Mutations at a VHH paratope facing a mixed strand-and-loop surface

The site poses a mixed chemical problem. Its strands display aromatic side chains (W116, W175, Y177) beside polar ones (Q165, T167), while a neighboring loop, I182 to V188, exposes backbone polar groups. Charged K179, D184 and E195 lie around these features. A binder must therefore bury nonpolar surface without stranding polar groups. The target was a calcium-binding protein from Azospirillum, possibly one domain of it, and the binder was a nanobody. Structures and binding effects alike are computational inferences here, not observations. Residues are numbered sequentially along each chain shown.

Target sequence: MIVTYYSYALTNGNDLAPSGSYPGSITDQFSIYGLGGNDTIVGGYYADYLDGGDGNDNLFGHGGSDTLLGGNGDDTLNGDTEADLLHGGSGYDVIYGGTTSASGNDTLIGGGSYSWDELYGGAGDDTYFHDPLLGGSTYIFDTADSNPGSADRLVFLNATLSDLQATWVNNNDLWIYLKSDINDNGQVDNGVLIENFRTNSNTVGISTIEQLQVGSTVYNFPALLGVV

Starting template: EVQLQASGGGFVQPGGSLRLSCAASGSTDSLNVIGWFRQAPGKEREFVSAIDLALFPDSYYADSVKGRFTISRDNSKNTVYLQMNSLRAEDTATYYCAPYQFYFGKSSTYYWGQGTQVTVSS

This is the structural model for those sequences.
């Protein structure tokens, strides 16, 4: 089978690629630049570079270790299999690492300012980034058919451990957030929500994130919270 | 749903002291961050103090009350207190306690409940 590498830009309109005048198939490798408009960009089975650009884009990596950049606007990114780098950019983004047993260790970056992003790592040992300097909230739900011994990690950027607080919401969901956000007008809106981090019995939950990284230090996240 | 009730207000002379209570009832299993806020007539509600009972318990104060007010919690009574010392005329307001809202991407109506009046005058 012959693998062709395609590299091209779309228009500022709403485009679908590959399709029509945008060549390639799922057995090829891509670098595709959406520019403007609401684009749908579908990679192949090899390592692809997909950039949505401006607008509300849909990016599908399929196989290979892909790089997906949403850009500006409200984007949807799906890495699927192998280890992917997924960066939502600005706006309200929804990011899927992948759910198959062949899913690699994905890197998920919401990246949005003053909005919130939804990150679904799926199977594998995934890494989630939250940067409080960009503002807004990051929602994490990591419930794929993963090994109970997986090592998912939250990297809380631009903070020290003493800057952070954590609290339980609805008994099972974890908020981790900046202490400085408490001085706001009665709202906590710059942090990370991890749904179902623990069970009602205070044991690890179906969406437990095993590691918290702050600076160069990696903590056992459940142990830090007293979750058994 | 948690319900917070502020009480303990009254009249006090400048330099005096008063202790406010914030009692919790109802669904209290997620009550981790509780704030005190105050509103004087014709002014917007402002932050006074908060207590965070989460992973690393801590207390927070507006600059205008630092050193004079102390927030604390009695876990056995599920009650938060605001000890107010060295009171000044500018502390005159209705004081409210409320749980902090956690943003879920949904709009909701926030009810402050009944406040307790603190009046500082000679």
């Amino acid at each position: 089978m012959i693998v062709t590498y395609y590299s091209y830009a779309l228009t500022n309109g709403n485009d679908l690629a590959p399709s029509g005048s945008y060549p390639g198939s799922i057995t090829d490798q891509f670098s595709i630049y959406g520019l403007g408009g609401n684009d749908t960009i579908v990679g192949g089975y090899y390592a692809d570079y997909l950039d949505g650009g401006d607008g509300n884009d849909n990016l599908f990596g399929h196989g290979g270790s892909d790089t997906l950049l949403g850009g500006n606007g409200d984007d949807t990114l799906n890495g699927d299999t192998e280890a992917d780098l997924l960066h939502g950019g600005s706006g309200y983004d929804v990011i899927y690492g992948g759910t198959t047993s062949a899913s690699g260790n994905d890197t998920l970056i919401g990246g949005g300012s003053y909005s919130w992003d939804e990150l679904y790592g799926g199977a594998g040992d995934d890494t989630y980034f939250h940067d409080p300097l960009l503002g807004g909230s990051t929602y994490i739900f990591d419930t794929a058919d993963s090994n109970p011994g997986s090592a998912d990690r939250l990297v809380f950027l631009n903070a020290t451990l003493s800057d952070l607080q954590a609290t339980w919401v609805n008994n099972n969901d974890l908020w981790i957030y900046l202490k400085s956000d408490i001085n706001d007008n009665g709202q906590v809106d710059n942090g990370v929500l991890i749904e179902n981090f623990r069970t009602n019995s205070n044991t690890v939950g179906i969406s437990t994130i095993e590691q918290l990284q702050v600076g160069s230090t990696v903590y056992n996240f459940p142990a830090l919270l007293g979750v058994v | 749903e948690v319900q917070l009730q502020a009480s303990g207000g009254g009249f006090v002379q400048p330099g005096g002291s008063l202790r406010l209570s914030c009692a919790a009832s109802g669904s209290t299993d997620s009550l981790n961050v509780i704030g005190w806020f105050r509103q004087a007539p014709g002014k917007e509600r402002e932050f006074v103090s908060a207590i965070d009972l989460a992973l690393f318990p801590d207390s927070y104060y507006a600059d205008s009350v630092k050193g004079r007010f102390t927030i604390s919690r009695d876990n056995s009574k599920n009650t938060v207190y605001l000890q107010m010392n060295s009171l000044r005329a500018e502390d005159t307001a209705t004081y409210y306690c409320a749980p902090y809202q956690f943003y879920f991407g949904k709009s909701s109506t926030y009810y402050w409940g009944q406040g307790t009046q603190v009046t500082v005058s000679s």

1. With F102P installed in CDR3, the binder was predicted to prove inferior. In the template, F102 packed against T167, W175, Y177 and V188 of the target. The variant's modelled placement was too uncertain to show what P102 touched. Proline's smaller, non-aromatic side chain probably filled this largely nonpolar site less well. The template was kept.

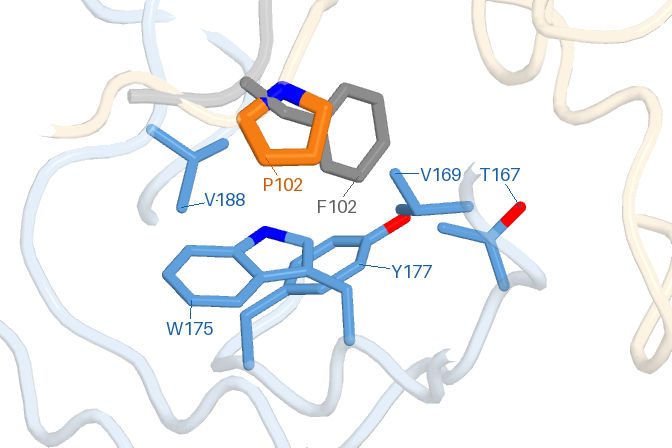
Close-up of F102P, with the old side chain in gray, the new one in orange and target residues T167, V169, W175, Y177 and V188 in blue. These views use one predicted model apiece and draw its polar contacts as dashes; only those that persist from model to model count as bonds in the text.

2. Introduced into the same template, F102P + K106R produced a predicted loss in binding. K106, also in CDR3, had made no steady contact with the target, and K106R preserved its positive charge. F102P had already been predicted to weaken binding alone, which may account for the result, but no reliable pose was available to reveal any contribution from R106. The template stayed unchanged.

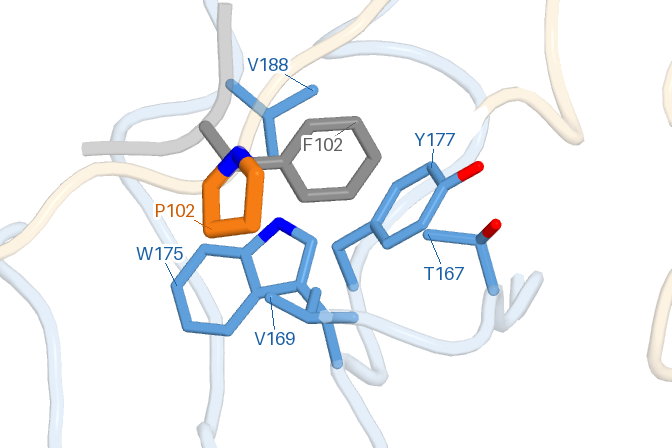
Close-up of F102P in the variant that also carried K106R, with target residues T167, V169, W175, Y177 and V188.

3. With the template as the baseline, A54S + Y103P kept predicted affinity at about the same level. In CDR2, S54 still packed on T167, as A54 had. In CDR3, Y103 had paired backbone to backbone with V188 and packed on D189; P103 kept only the D189 packing. F56 gained packing on L225, which may have offset the lost hydrogen bond. The variant was not carried forward.

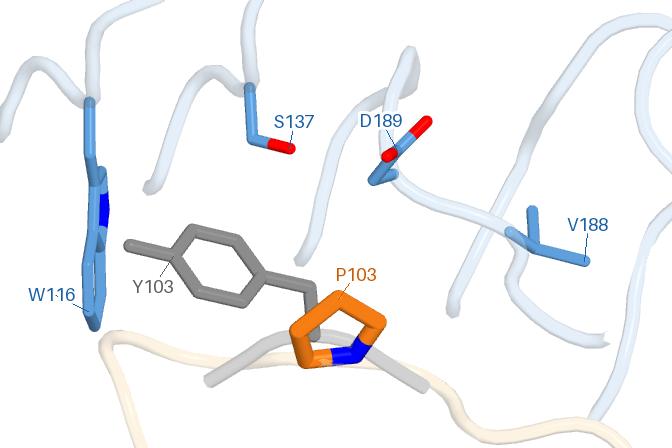
Close-up of Y103P, with target residues W116, S137, V188 and D189.

4. In simulations of the complex, the V33W + P57Q variant was predicted to bind less favorably than the template. V33, in CDR1, had packed on I182, and P57, in CDR2, had only grazed Q165. Neither replacement could be placed with confidence. Tryptophan's much greater bulk may have fitted poorly beside I182, although the paired design left the two mutations unseparated. The template remained in place.

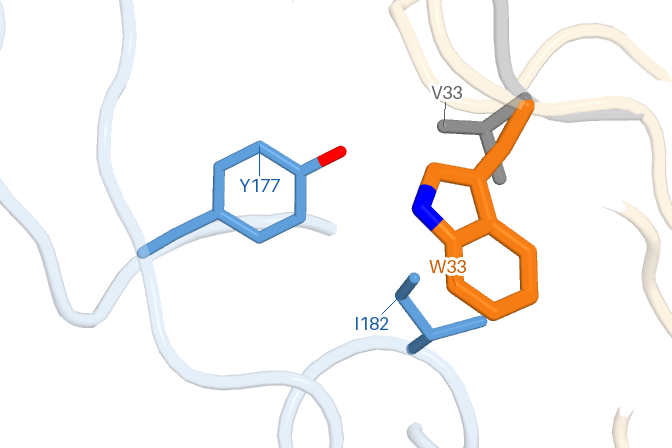
Close-up of V33W, with the variant laid onto the earlier design's pose and target residues Y177 and I182 drawn.

5. With A54S alone, the predicted affinity of the binder stayed roughly where it was. The CDR2 side chain packed on T167 before and after, and Y60 gained a hydrogen bond to Q165. Serine is only slightly larger than alanine, and its hydroxyl was probably tolerated beside polar T167. The template was retained.

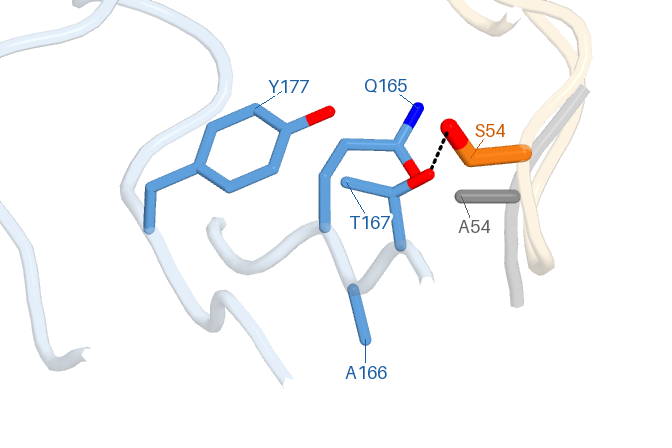
Close-up of A54S, with target residues Q165, A166, T167 and Y177.

6. With A54N + Q101Y + G105I installed, the binder was predicted to prove inferior. A54 had packed on T167. Q101, in CDR3, had formed backbone pairs with G186 and V188 and a side-chain hydrogen bond to Q187, while G105 had lightly touched W116. The model did not settle on a dependable new arrangement. Replacing the Q101 amide probably cost the polar contact with Q187, but the three effects could not be divided. The template was unchanged.

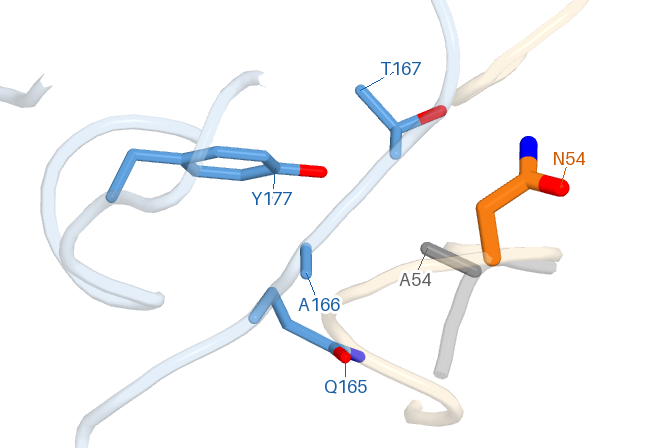
Close-up of A54N, with the variant laid onto the earlier design's pose and target residues Q165, A166, T167 and Y177 drawn.

7. Introduced into the template, N32Q + Y103F + F104K produced a predicted loss in binding. N32, in CDR1, had hydrogen-bonded to T167 and to the backbone of W168, besides packing on T167. Y103 had paired with V188 through its backbone, and F104 had packed on W175 and L193. The replacement contacts could not be read reliably. Loss of F104's nonpolar packing was one plausible cost, not an isolated one. The template was kept.

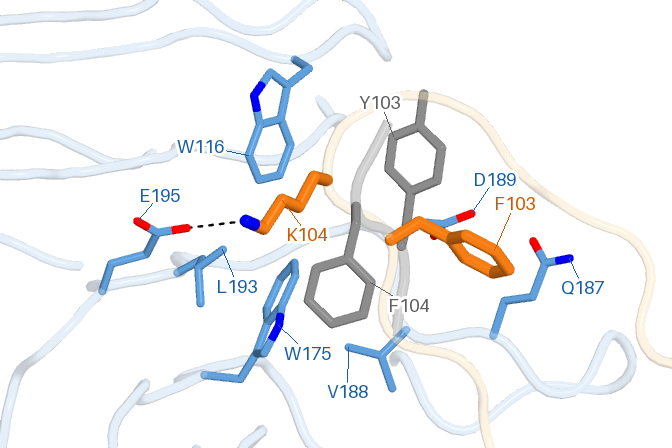
Close-up of Y103F and F104K, with target residues W116, W175, Q187, V188, D189, L193 and E195.

8. With the template as the baseline, D29N + L55A + F102I lowered predicted affinity. D29, in CDR1, had no steady target contact. L55, in CDR2, had paired with the backbone of A166 and packed on A166 and L225, while F102 had occupied its W175/Y177 site. The resulting interface was not resolved with confidence. Both L55A and F102I reduced nonpolar side-chain size, a likely but unseparated source of the loss. The template stood.

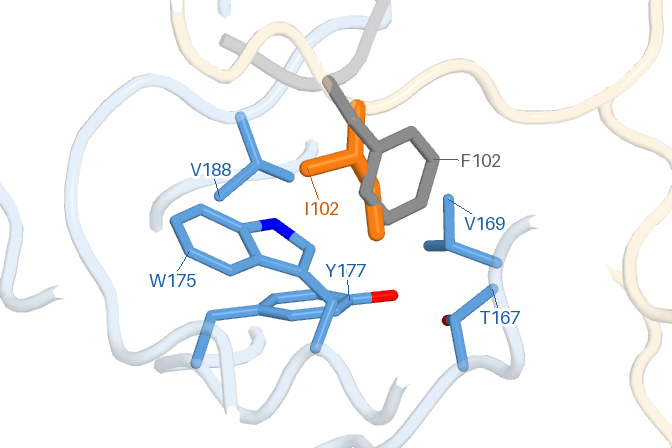
Close-up of F102I, with target residues T167, V169, W175, Y177 and V188.

9. In simulations of the complex, the Y100I + Y103P + F104K variant was predicted to bind more favorably than the template. All three positions lie in CDR3. I100 kept packing on I182 and G186 but lost Y100's hydrogen bond to the I182 backbone and its packing on Q187. P103 made only slight contacts, without the former backbone pair to V188. K104 packed on W116, Y139 and L193 and formed a salt bridge with E195. That charge pairing plausibly helped, though the pose also shifted and the mutations were not separated. This variant became the template.

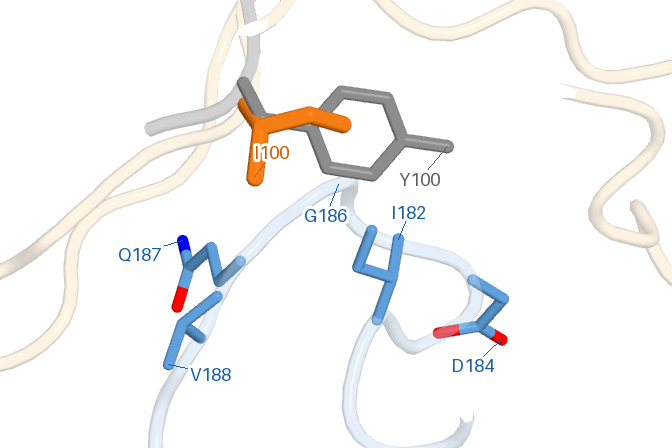
Close-up of Y100I, with target residues I182, D184, G186, Q187 and V188.

10. With N32G introduced into the new template, predicted affinity fell. N32 had packed on T167; G32 made no steady target contact. The pose moved, and D52 lost hydrogen bonds to Q165 and T167, while Y60 exchanged packing on K179 for packing on T167. W112 gained packing on G186. Removing the N32 side chain probably left contacts that these gains did not replace. The template from paragraph 9 was retained.

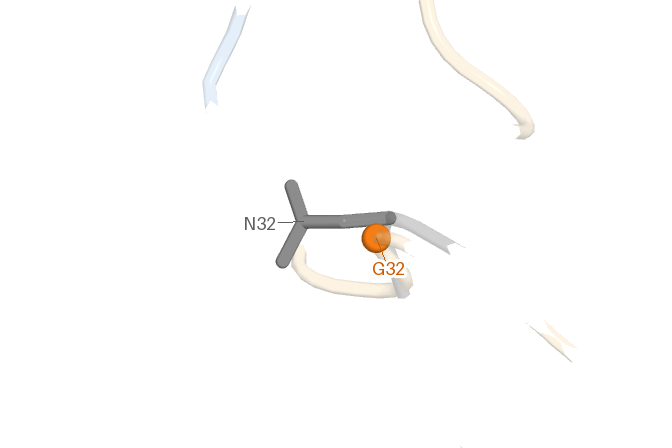
Close-up of N32G, with the old binder laid onto the new pose and no target residue close enough to be drawn.

11. With I100W + F102W + K104I installed in CDR3, the binder was predicted to prove far inferior. I100 had packed on I182 and G186, and F102 on T167, V169, W175, Y177 and V188. K104 had held the salt bridge with E195, which isoleucine, being uncharged, could not form. That was one likely cost; the two bulky tryptophans may have added others, but the model gave no trustworthy contacts for the replacements. The template was unchanged.

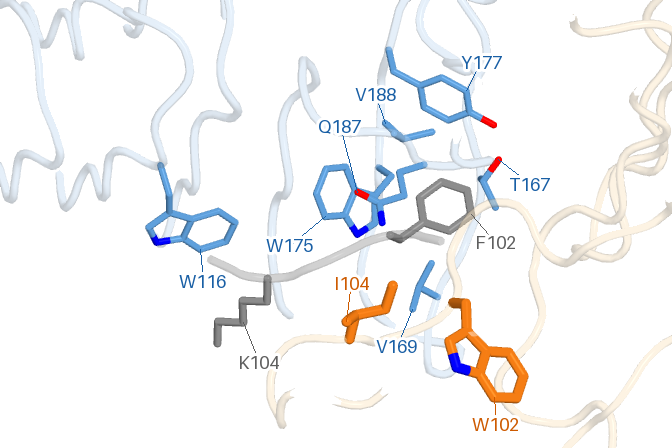
Close-up of F102W and K104I, with the variant laid onto the earlier design's pose and target residues W116, T167, V169, W175, Y177, Q187 and V188 drawn.

12. Introduced into the template, N32G + L55G produced a large predicted gain in binding. G32 again lacked steady contact, and G55 only brushed Q165, A166 and T167, much as L55 had brushed the first two. Nearby, F56 gained a backbone pair with A166 and packing on L225, while P57 packed on K179. The smaller residues may have let CDR2 settle closer. N32G alone had been predicted to weaken binding, so the gain depended on L55G or on the combination. This variant became the template.

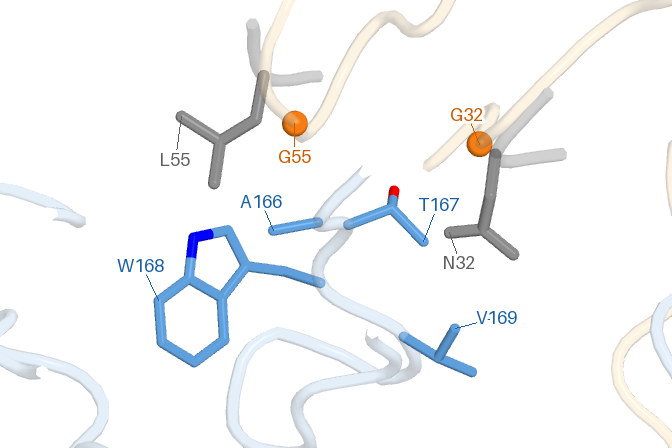
Close-up of N32G and L55G, with target residues A166, T167, W168 and V169.

13. With this template as the baseline, Y110R raised predicted affinity. Y110, late in CDR3, had made no steady contact. R110 hydrogen-bonded to the backbone of N185 and G186 and packed on N185, while S108 gained a hydrogen bond to N185 through its own backbone. Arginine's long, polar side chain plausibly suited this exposed loop backbone. The mutation was carried forward.

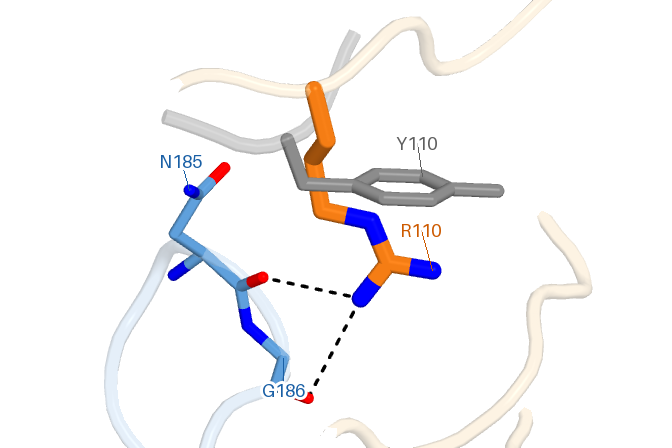
Close-up of Y110R, with target residues N185 and G186.

14. In simulations of the complex, the F56M variant was predicted to bind about as favorably as the template. M56 preserved the CDR2 backbone pair with A166 and packing on L225, and its backbone added a hydrogen bond to Q165. D58 gained a salt bridge with K179, whereas P57 lost its contacts with Q165 and K179. Both side chains are nonpolar and sizeable, which probably explains the near equivalence. F56 was retained.

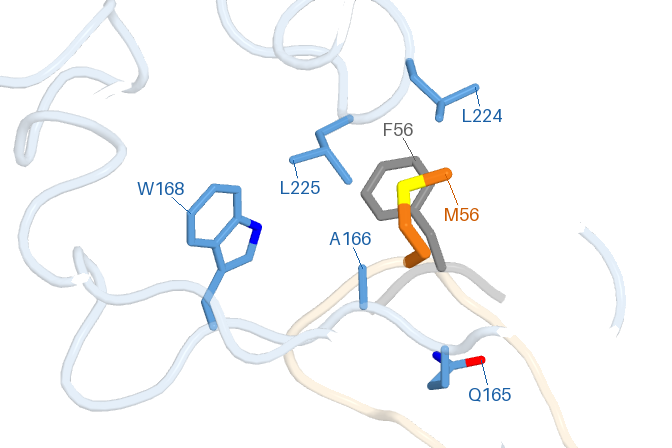
Close-up of F56M, with target residues Q165, A166, W168, L224 and L225.

15. With F102V, the predicted affinity of the binder fell sharply. V102 still packed on T167, W175, Y177 and V188, but no longer on V169. The pose shifted: D52 lost its hydrogen bond to T167, and F37 packed on D184 instead of I182. Valine's smaller, non-aromatic side chain probably filled the site less completely than phenylalanine. The template stayed in place.

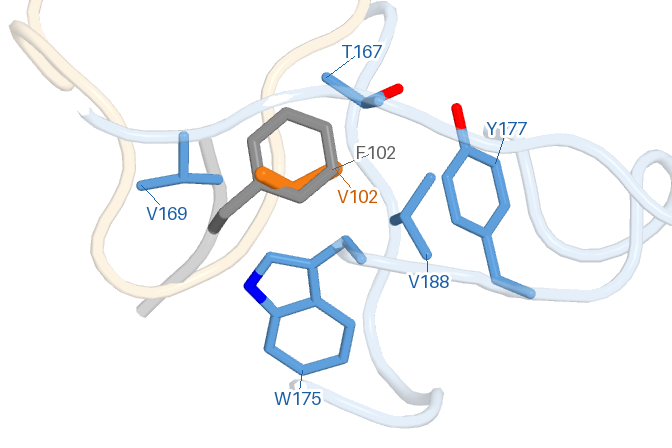
Close-up of F102V, with target residues T167, V169, W175, Y177 and V188.

16. With V33L + G105V installed, the binder was predicted to prove far inferior. L33 lightly touched T167, Y177 and I182, where V33 had touched only T167, and V105 packed on V169. Yet the pose shifted, F37 lost packing on I182, and P57 lost its backbone hydrogen bond to Q165. Added bulk may have disturbed the fit, but the contacts, several of them gains, did not fully explain so large a loss. The template was kept.

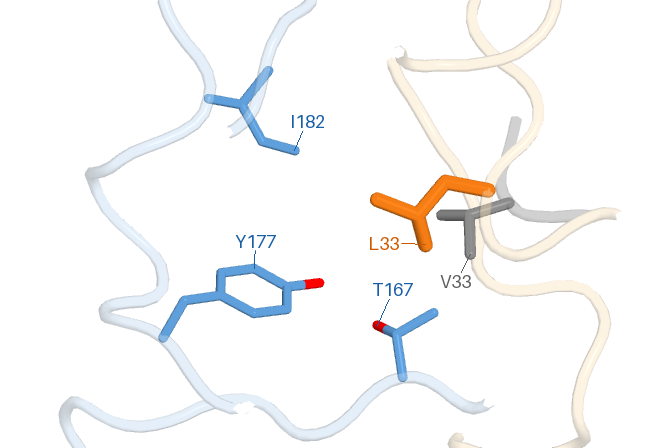
Close-up of V33L, with target residues T167, Y177 and I182.

17. Introduced into the template, I100L + F102Y + G105Y produced a large predicted loss in binding. I100 had packed on I182, F102 had filled its five-residue site, and G105 had barely met W116. No dependable contacts emerged for the replacements. Tyrosine would have brought a polar hydroxyl to the largely nonpolar F102 site, a possible cost, but the three mutations remained unseparated. The template was unchanged.

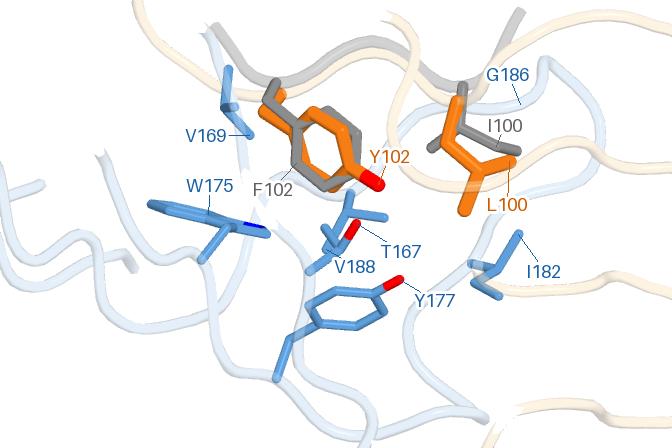
Close-up of I100L and F102Y, with target residues T167, V169, W175, Y177, I182, G186 and V188.

The best design overall was therefore the variant from paragraph 13, which carried N32G + L55G + Y100I + Y103P + F104K + Y110R relative to the start. It was predicted to bind far better than the starting design.

Final design: EVQLQASGGGFVQPGGSLRLSCAASGSTDSLGVIGWFRQAPGKEREFVSAIDLAGFPDSYYADSVKGRFTISRDNSKNTVYLQMNSLRAEDTATYYCAPIQFPKGKSSTRYWGQGTQVTVSS

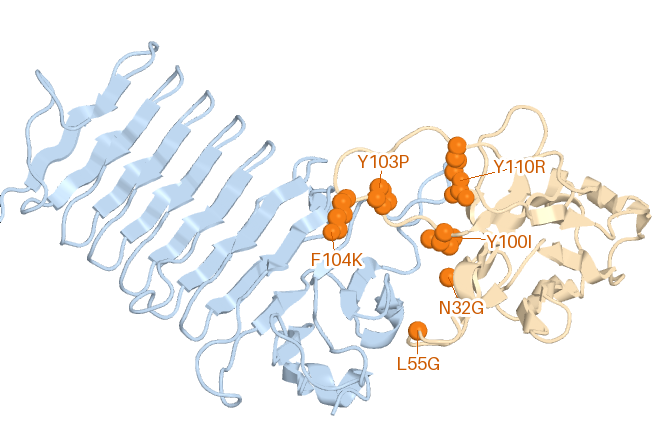
The whole final complex, with the target in pale blue, the binder in pale orange and the side chains that differ from the start shown as orange spheres.

Taken together, the predictions favored a binder with phenylalanine at 102, packed among T167, V169, W175, Y177 and V188. Proline and valine were each predicted to be worse there alone; isoleucine, tryptophan and tyrosine appeared only in losing combinations. At 104, lysine suited E195 in the final pose, although an earlier combination containing F104K lost. Isoleucine at 100 packed on I182, but its own contribution was never isolated.

The loop from N185 to V188 favored polar partners: R110 through its side chain, and Q101 through both backbone and side chain. In CDR2, a sizeable nonpolar residue at 56, phenylalanine or methionine, suited L225, while D52 supplied hydrogen bonds to Q165 and T167. Glycines at 32 and 55 were favored as a pair, not as a general rule, since N32G alone was predicted to weaken binding.

The predictions advised against shrinking F102 and, more tentatively, against adding bulk at V33 or G105, where every larger residue tried came in a losing combination. Removing the positive charge at 104 also looked unwise, though that too was tested only alongside other mutations.